Nanobody design against a SnoaL-like domain-containing protein

A tyrosine on a helix of the target, a SnoaL-like domain-containing protein, was the landmark of this site, with the aromatic residues of the nanobody's CDR3 loop gathered around it. All structures and changes in binding described here were computational predictions rather than measured results.

Target sequence: MNVIKKRFLVGFCLLSITSIVAAKDLTPRNLTQEEENRALVINFYDNFFNKHQVDVATKTLAEDYKQHNPYVPDGRSPAITYFEGFFKENPQSSAKIIRSSVDGDIVWLHVHSKVNNDDLGKAVVDIFRVKDGKIVEHWDVIQNVPEHAENSNTMF

Starting nanobody: QVQLQESGGGLVQAGGSLRLSCAASGTILSRNTVGWYRQAPGKERELVAGIYSNGSTSYADSVKGRFTISRDNAKNTVYLQMNSLKPEDTAVYYCAVFEGVGDNYRSFNVYWGQGTQVTVSS

Here is the predicted structure of the unmutated complex.
């Protein structure tokens, strides 16, 4: 004769909801690809803005590249047309690369841009995205170089 | 407000000629870069010819020797003379003015006309 003793335990199960924060995936950097991206952008930039060789853009800018300067339209063709005219009118125009940086597909340039040799110019941060050997995206931030500064360090 | 009005398009037989006009108000064309563009069905808009403030010009390879861009400053008008037309020149033709913004030569507005149809029959 098997006597089955059933014990009902009424337990409150307090489930601790631990937020599982997934460990951020550390994607390995491709330093060779990053240097290729940086070199591509520097070569384009110098040929275009310093040598005034606007046709380099047909090889390096994506035809539909995206522009984030609110005063510049998207696309390669408007940029080529405007700057070809600008460089013809301003043959001394220059954009000296002071320093550069790369992180993945993003290349950053710190630039001293001048209309001519007498211009105080502008400090520019130009930012480019590179994909499949083409520039596909551009941002910039632009600040005037003032005649009078509160320090002697320059903006460069 | 900048307005551009193209005219002079139409139907023409291959080997024929057309002259397009782009009249502007609200901007001075002689102080800016002006381009003629074209767009064929299913294709992207492409630059055909440019005229710059200093009077120099440029042309796409496909139209060199056949097309001439010119400017009449008194009429604030830019022209595109199109000779030896081919069926491949069939497109809507747009003029565009590239106007610099403020004291920042890295910034510009583009103003477009509504376009004029050019159709070249074989």
């Amino acid at each position: 004769m098997n006597v089955i003793k059933k014990r009902f335990l009424v337990g409150f199960c307090l489930l601790s909801i631990t937020s599982i924060v997934a460990a951020k995936d550390l994607t390995p950097r491709n330093l060779t690809q990053e240097e290729e991206n940086r070199a591509l952008v520097i070569n384009f930039y110098d040929n275009f803005f310093n040598k005034h060789q606007v046709d380099v853009a047909t090889k390096t800018l994506a035809e539909d590249y995206k522009q984030h300067n609110p005063y510049v339209p998207d696309g390669r063709s408007p940029a080529i047309t405007y700057f070809e005219g600008f460089f013809k009118e301003n043959p001394q125009s220059s954009a000296k690369i002071i320093r550069s940086s790369v992180d993945g597909d993003i290349v950053w340039l710190h630039v001293h841009s001048k209309v001519n040799n007498d211009d105080l110019g502008k400090a520019v941060v130009d930012i480019f995205r590179v994909k499949d050997g083409k520039i596909v995206e551009h941002w910039d931030v632009i600040q005037n170089v003032p005649e009078h500064a509160e320090n002697s360090n320059t903006m460069f | 407000q900048v307005q551009l009005q193209e005219s002079g398009g139409g139907l023409v037989q291959a080997g024929g000629s057309l002259r397009l006009s782009c009249a502007a108000s609200g901007t001075i064309l002689s102080r800016n870069t002006v381009g003629w563009y074209r767009q064929a069905p299913g294709k992207e808009r492409e630059l055909v010819a440019g005229i710059y403030s200093n009077g120099s010009t440029s042309y796409a390879d496909s139209v060199k020797g056949r097309f001439t861009i010119s400017r009449d400053n008194a009429k604030n008008t830019v022209y595109l003379q199109m000779n030896s037309l081919k069926p491949e020149d069939t497109a809507v033709y747009y003029c565009a003015v590239f106007e610099g913004v403020g004291d920042n030569y890295r910034s510009f507005n583009v103003y477009w006309g509504q376009g004029t149809q050019v159709t070249v029959s074989s």

Numbering runs sequentially along each chain, without an antibody scheme. In the starting model, CDR3 contacted that tyrosine, Tyr82, along with the target's Asn69–Pro73 loop and nearby strands. CDR2 lay against the helix around target Glu84. Each variant was made from the best nanobody so far, the incumbent, and compared with it.

1. Ser107Thr added a methyl group to a CDR3 serine that hydrogen-bonded to target Asn69 and rested on Tyr71. The variant ranked lower. Threonine kept those contacts and reached target Val72, but binder Phe108 lost its backbone hydrogen bond with Tyr71, suggesting that the branched side chain displaced the loop.

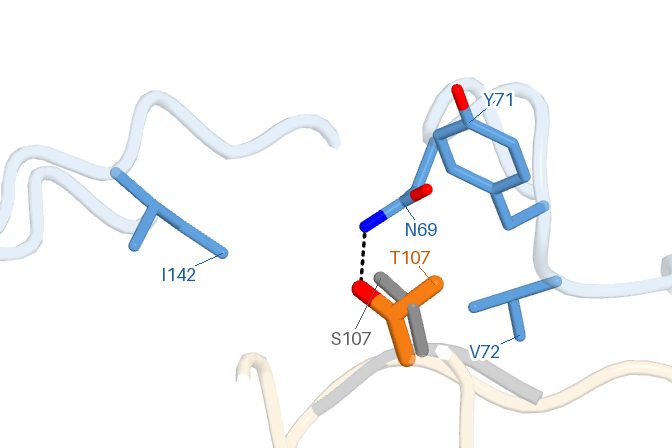
Ser107Thr beside target Asn69, Tyr71 and Val72, with the old side chain gray, the new one orange and target residues blue. Here and below, any dashes link polar atoms that lie close in one sampled model; the description keeps to bonds found in a majority of the models.

2. Tyr105Phe + Ser107Lys changed the same serine and a CDR3 tyrosine that lay against target Phe86 and Val115 and hydrogen-bonded to Tyr82, Ser113 and the Lys114 backbone. The calculation disfavored the pair. Phe105 settled among target phenylalanines and Lys107 still touched Tyr71, but both positions lost their hydrogen bonds, a plausible cost.

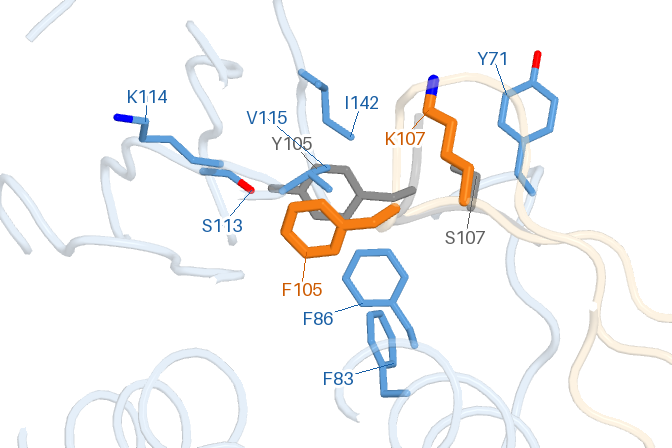
Tyr105Phe + Ser107Lys with target Tyr71, Phe86 and Ser113.

3. Tyr52Thr + Ser58Tyr + Asn104Tyr replaced a CDR2 tyrosine that hydrogen-bonded to target Glu84 and covered Gly85 and Lys88. Binder Ser58 had only grazed Glu84, and Asn104 had brushed target Lys122 and Ile142. This variant ranked far lower. No reliable pose emerged, so the cause could not be assigned.

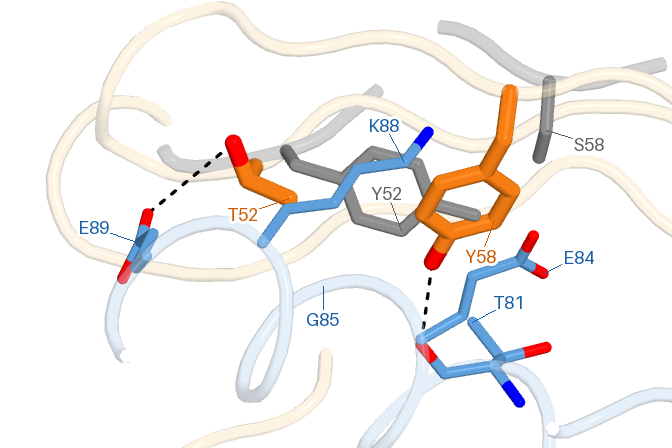
Tyr52Thr + Ser58Tyr near target Glu84, Gly85 and Lys88.

4. Phe108Arg altered a CDR3 residue whose ring sat among target Val72, Pro73, Pro78 and Tyr82 while its backbone paired with Tyr71. Predicted binding was far worse. The nanobody could not be placed confidently, probably because this largely nonpolar pocket suited a ring better than a charge.

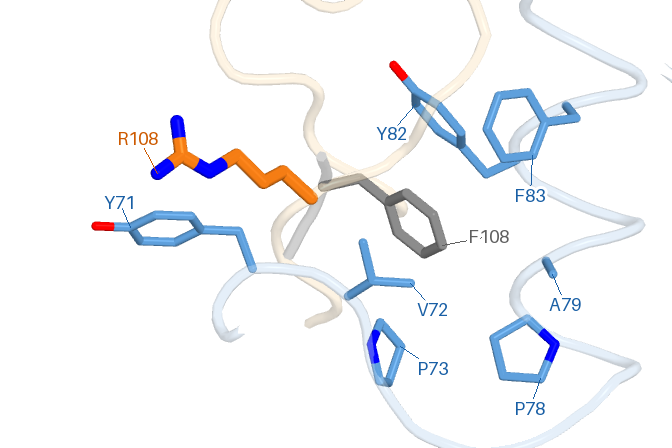
Phe108Arg, laid onto the incumbent's pose, among target Val72, Pro73, Pro78 and Tyr82.

5. Gly100Phe + Phe108Pro exchanged that ring and a CDR3 glycine that skimmed target Tyr82. The combination was strongly disfavored, and its pose was uncertain. Proline lacks both an aromatic ring and a backbone NH, though the bulk added at 100 may also have hurt.

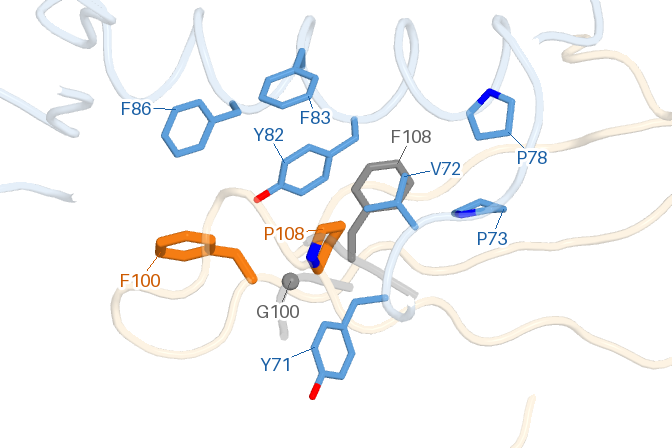
Gly100Phe + Phe108Pro with target Tyr71, Pro78 and Tyr82.

6. Thr33Ser + Ser53Ala + Gly100Asn changed that glycine, a CDR1 threonine resting on target Thr81, and a CDR2 serine hydrogen-bonded to target Glu89. It ranked below the incumbent. Asn100 gained a hydrogen bond to Tyr82, perhaps outweighed by losing the one to Glu89 and those from binder Tyr37 and Arg106 to target Ser77 and Ser113, respectively.

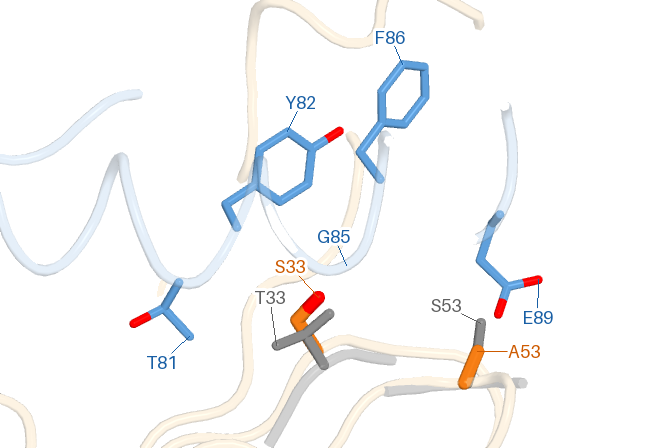
Thr33Ser + Ser53Ala near target Thr81 and Glu89.

7. Ser53His + Phe98Tyr + Phe108Pro altered the Glu89 partner, the pocket ring, and CDR3's Phe98, which leaned on target Pro78, Thr81 and Tyr82. The variant ranked far lower and gave no dependable complex. Proline at 108 was again a suspect, but was not tested alone.

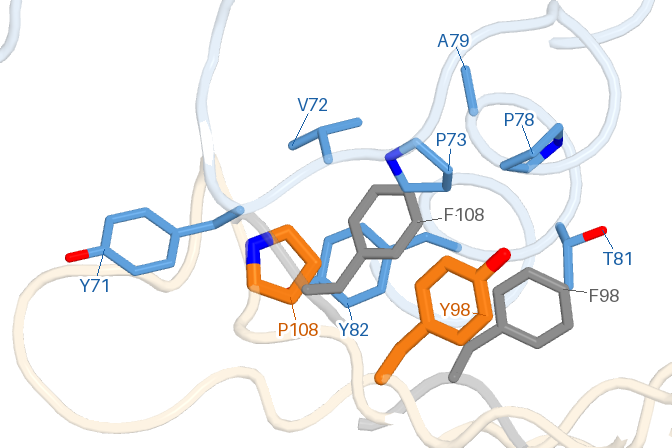
Phe98Tyr + Phe108Pro with target Pro73, Pro78, Thr81 and Tyr82.

8. Arg106Val + Ser107Phe replaced the serine at target Asn69 and a CDR3 arginine. The arginine formed a salt bridge with target Asp126, hydrogen-bonded to Tyr45 and Ser113, and lay along Val124 and Ile142. The calculation strongly disfavored the pair and found no convincing pose. Neither new side chain could supply those polar interactions, which likely mattered.

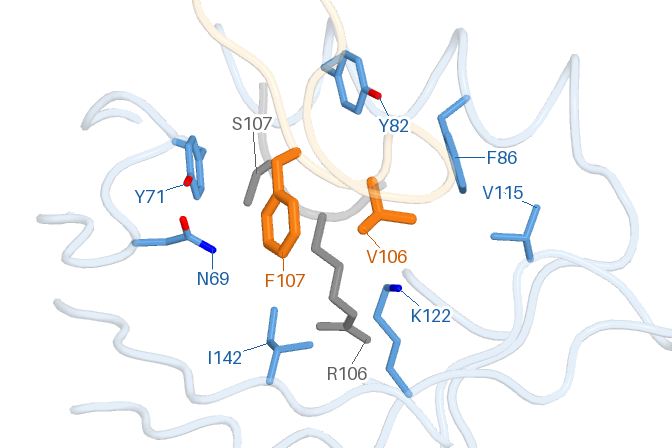
Arg106Val + Ser107Phe near target Asn69, Tyr71 and Ile142.

9. Arg106Lys kept the positive charge facing target Asp126. It was predicted to bind worse. Lysine retained the salt bridge and the Tyr45 bond but traded target Ser113, Val124 and Ile142 for Phe49 and Phe83. Arginine's reach and flat tip apparently counted alongside its charge.

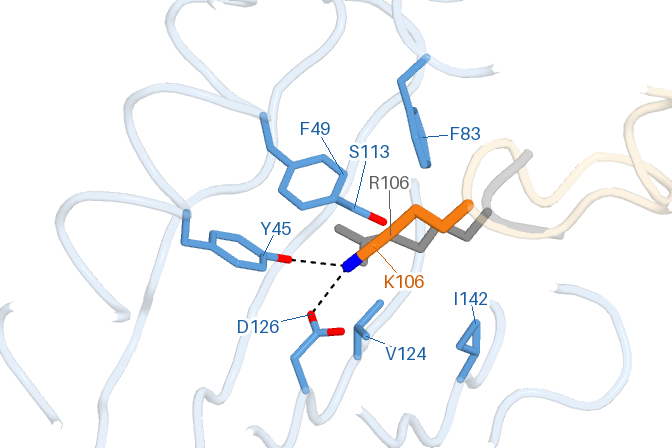
Arg106Lys among target Tyr45, Ser113, Val124 and Asp126.

10. Tyr52Trp + Ser107Leu enlarged the residues hydrogen-bonded to target Glu84 and Asn69. The ranking fell sharply. Both new side chains touched the target, but those bonds disappeared, as did binder Asp103's salt bridge to target Lys122 and Arg106's bond to Ser113. Bulk seemed a poor substitute for polar pairing.

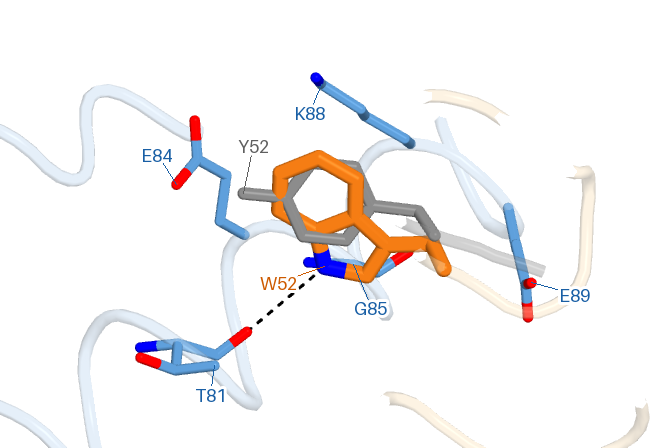
Tyr52Trp beside target Glu84, Gly85 and Lys88.

11. Ser58Arg + Phe108Tyr changed the CDR2 serine grazing target Glu84 and the ring between target Pro73 and Pro78. The calculation favored this variant, which became the incumbent. Arg58 formed salt bridges with target Asp55 and Glu84, while Tyr108 preserved the ring's contacts and hydrogen-bonded to the target's Ala79 backbone. Either mutation, or both, could explain the gain.

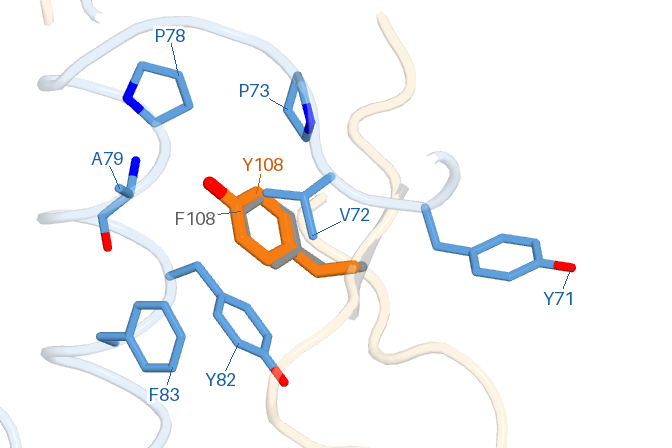
Phe108Tyr among target Pro73, Pro78, Ala79 and Tyr82.

12. Ser56Arg + Phe98Ser replaced a CDR2 serine in faint contact with target Lys88 and the ring on Pro78, Thr81 and Tyr82. It ranked far lower, without a trustworthy pose. Removing the ring may have left a cavity, and arginine may have repelled Lys88.

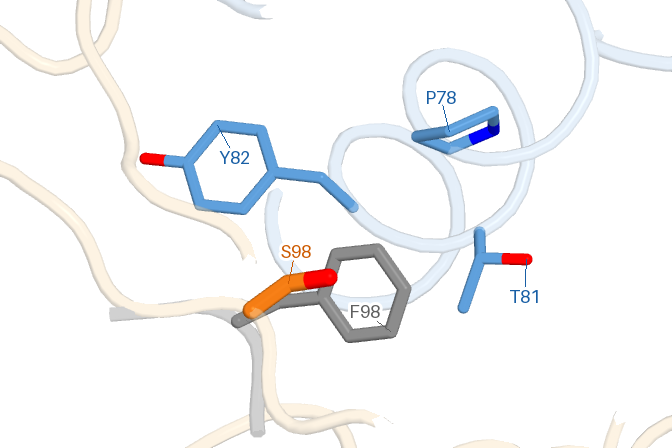
Phe98Ser with target Pro78, Thr81 and Tyr82.

13. Tyr52His put a smaller ring where tyrosine met target Glu84, Gly85 and Lys88. It was predicted to bind better and was carried forward. Histidine made the same contacts, including the Glu84 hydrogen bond, so they did not explain the improvement.

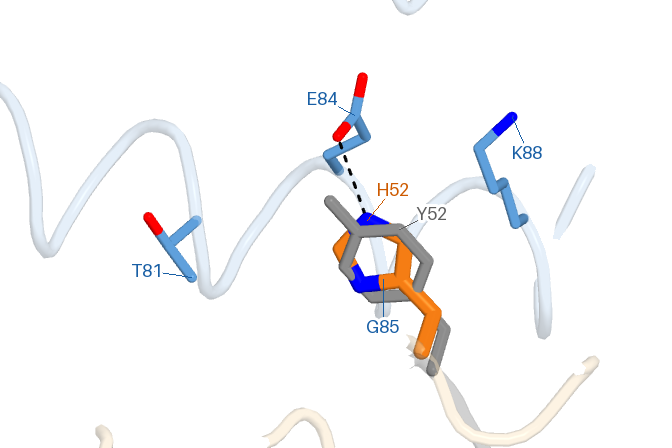
Tyr52His beside target Glu84, Gly85 and Lys88.

14. His52Ser + Glu99Val + Gly100Phe replaced that histidine and two CDR3 residues that scarcely reached target Tyr82. The result ranked far below the incumbent. Ser52 held only target Gly85, Val99 had no lasting contact, and Phe100 stayed marginal. Losing the ring's hold on Glu84 and Lys88 plausibly contributed.

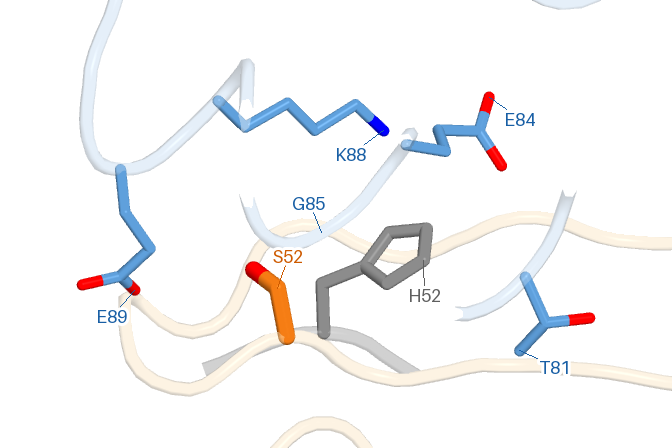
His52Ser near target Glu84, Gly85 and Lys88.

15. Phe98Tyr added a hydroxyl to the ring against target Pro78, Thr81 and Tyr82. The calculation disfavored it. The ring kept its partners, while elsewhere backbone hydrogen bonds appeared and binder Arg106 left target Ile142. These mixed shifts offered no clear explanation.

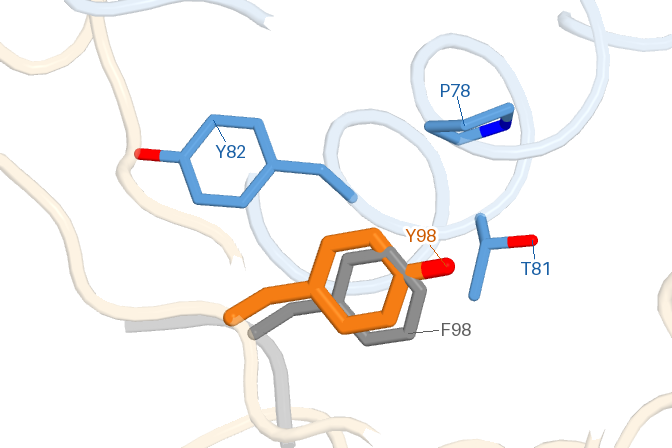
Phe98Tyr against target Pro78, Thr81 and Tyr82.

16. Ile28Leu + Ser107Gln + Asn109Arg changed a CDR1 residue with no stable contact, the serine bonded to target Asn69, and a CDR3 asparagine brushing target Tyr71. The variant ranked higher and became the incumbent. Gln107 kept the hydrogen bond and fitted against Asn69, Tyr71 and Val72, whereas Leu28 and Arg109 gained no contacts. Binder Tyr105 reached target Phe83, although Arg106 lost Ser113 and Ile142. Glutamine's polar reach may have helped, but its effect was not isolated.

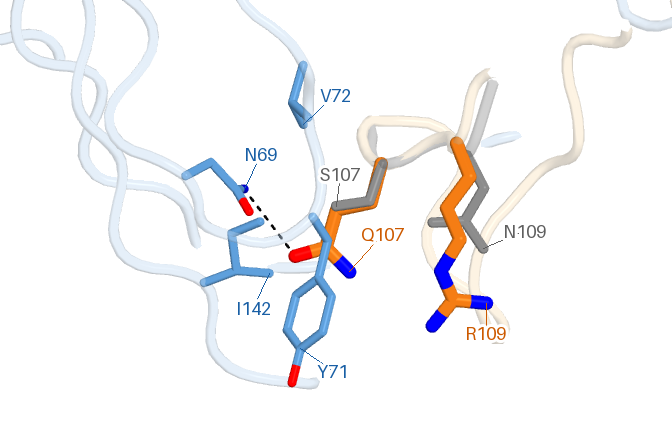
Ser107Gln + Asn109Arg with target Asn69, Tyr71 and Val72.

17. Phe98Asn + Tyr105Phe altered the ring on target Pro78, Thr81 and Tyr82 and the tyrosine bonded to target Ser113. Predicted binding worsened. Asn98 hydrogen-bonded to Thr81 and the Pro78 backbone, while Phe105 lost Ser113 and Phe83. The new polar contacts apparently did not make up for the missing ring and hydroxyl.

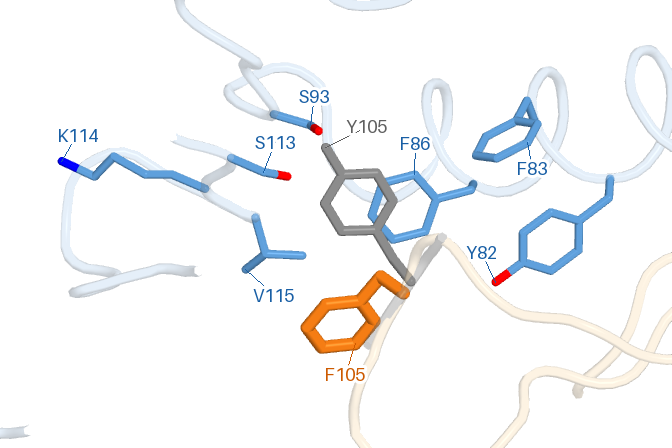
Tyr105Phe among target Phe83, Phe86, Ser113 and Val115.

18. Thr33Ala + Tyr108Glu changed the threonine on target Thr81 and the pocket tyrosine bonded to target Ala79. The pair was strongly disfavored, with no credible placement. As with arginine at 108, putting a charge in the nonpolar pocket was the likely problem, though Thr33Ala may have contributed.

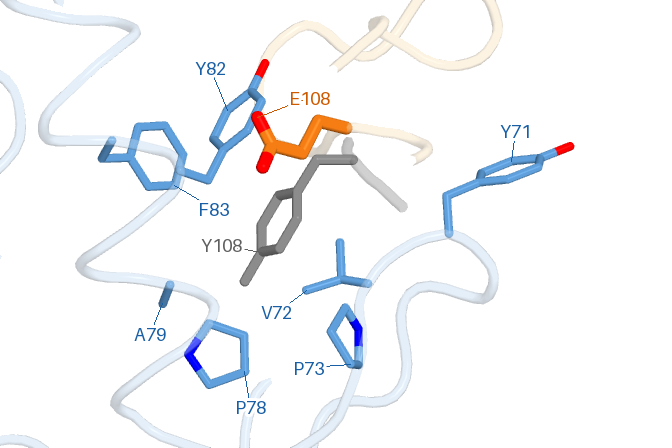
Tyr108Glu among target Pro73, Pro78, Ala79 and Tyr82.

The best design was variant 16, which carried Ile28Leu + Tyr52His + Ser58Arg + Ser107Gln + Phe108Tyr + Asn109Arg. It ranked far above the start, and its interface was predicted with confidence.

Final nanobody: QVQLQESGGGLVQAGGSLRLSCAASGTLLSRNTVGWYRQAPGKERELVAGIHSNGSTRYADSVKGRFTISRDNAKNTVYLQMNSLKPEDTAVYYCAVFEGVGDNYRQYRVYWGQGTQVTVSS

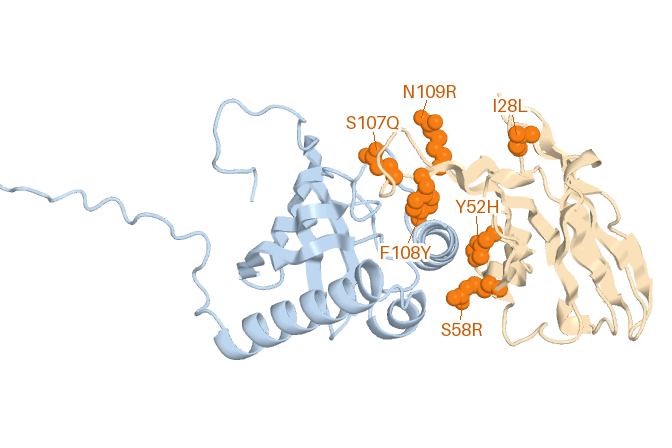
The final complex, with the target pale blue, the nanobody pale orange and side chains that differ from the start as orange spheres.

Against this target, the predictions favored a CDR3 that set aromatic rings around target Tyr82. These were phenylalanine at binder position 98, tyrosine at 105 reaching target Ser113, and a ring at 108, where tyrosine could also bond to the target's Ala79 backbone. Arginine at 106 suited target Asp126 better than lysine did. At 107, serine or glutamine could bond to target Asn69 while preserving the neighboring backbone pairing with Tyr71.

In CDR2, the calculation preferred histidine at 52 against target Glu84. The best design also had serine at 53 for target Glu89 and arginine at 58 for the acidic Asp55 and Glu84, although Arg58, like Gln107 and Tyr108, was never introduced alone. Disfavored variants included those with a charge or proline at 108, a hydrophobic or beta-branched residue at 107, phenylalanine at 105, or no ring at 52 or 98.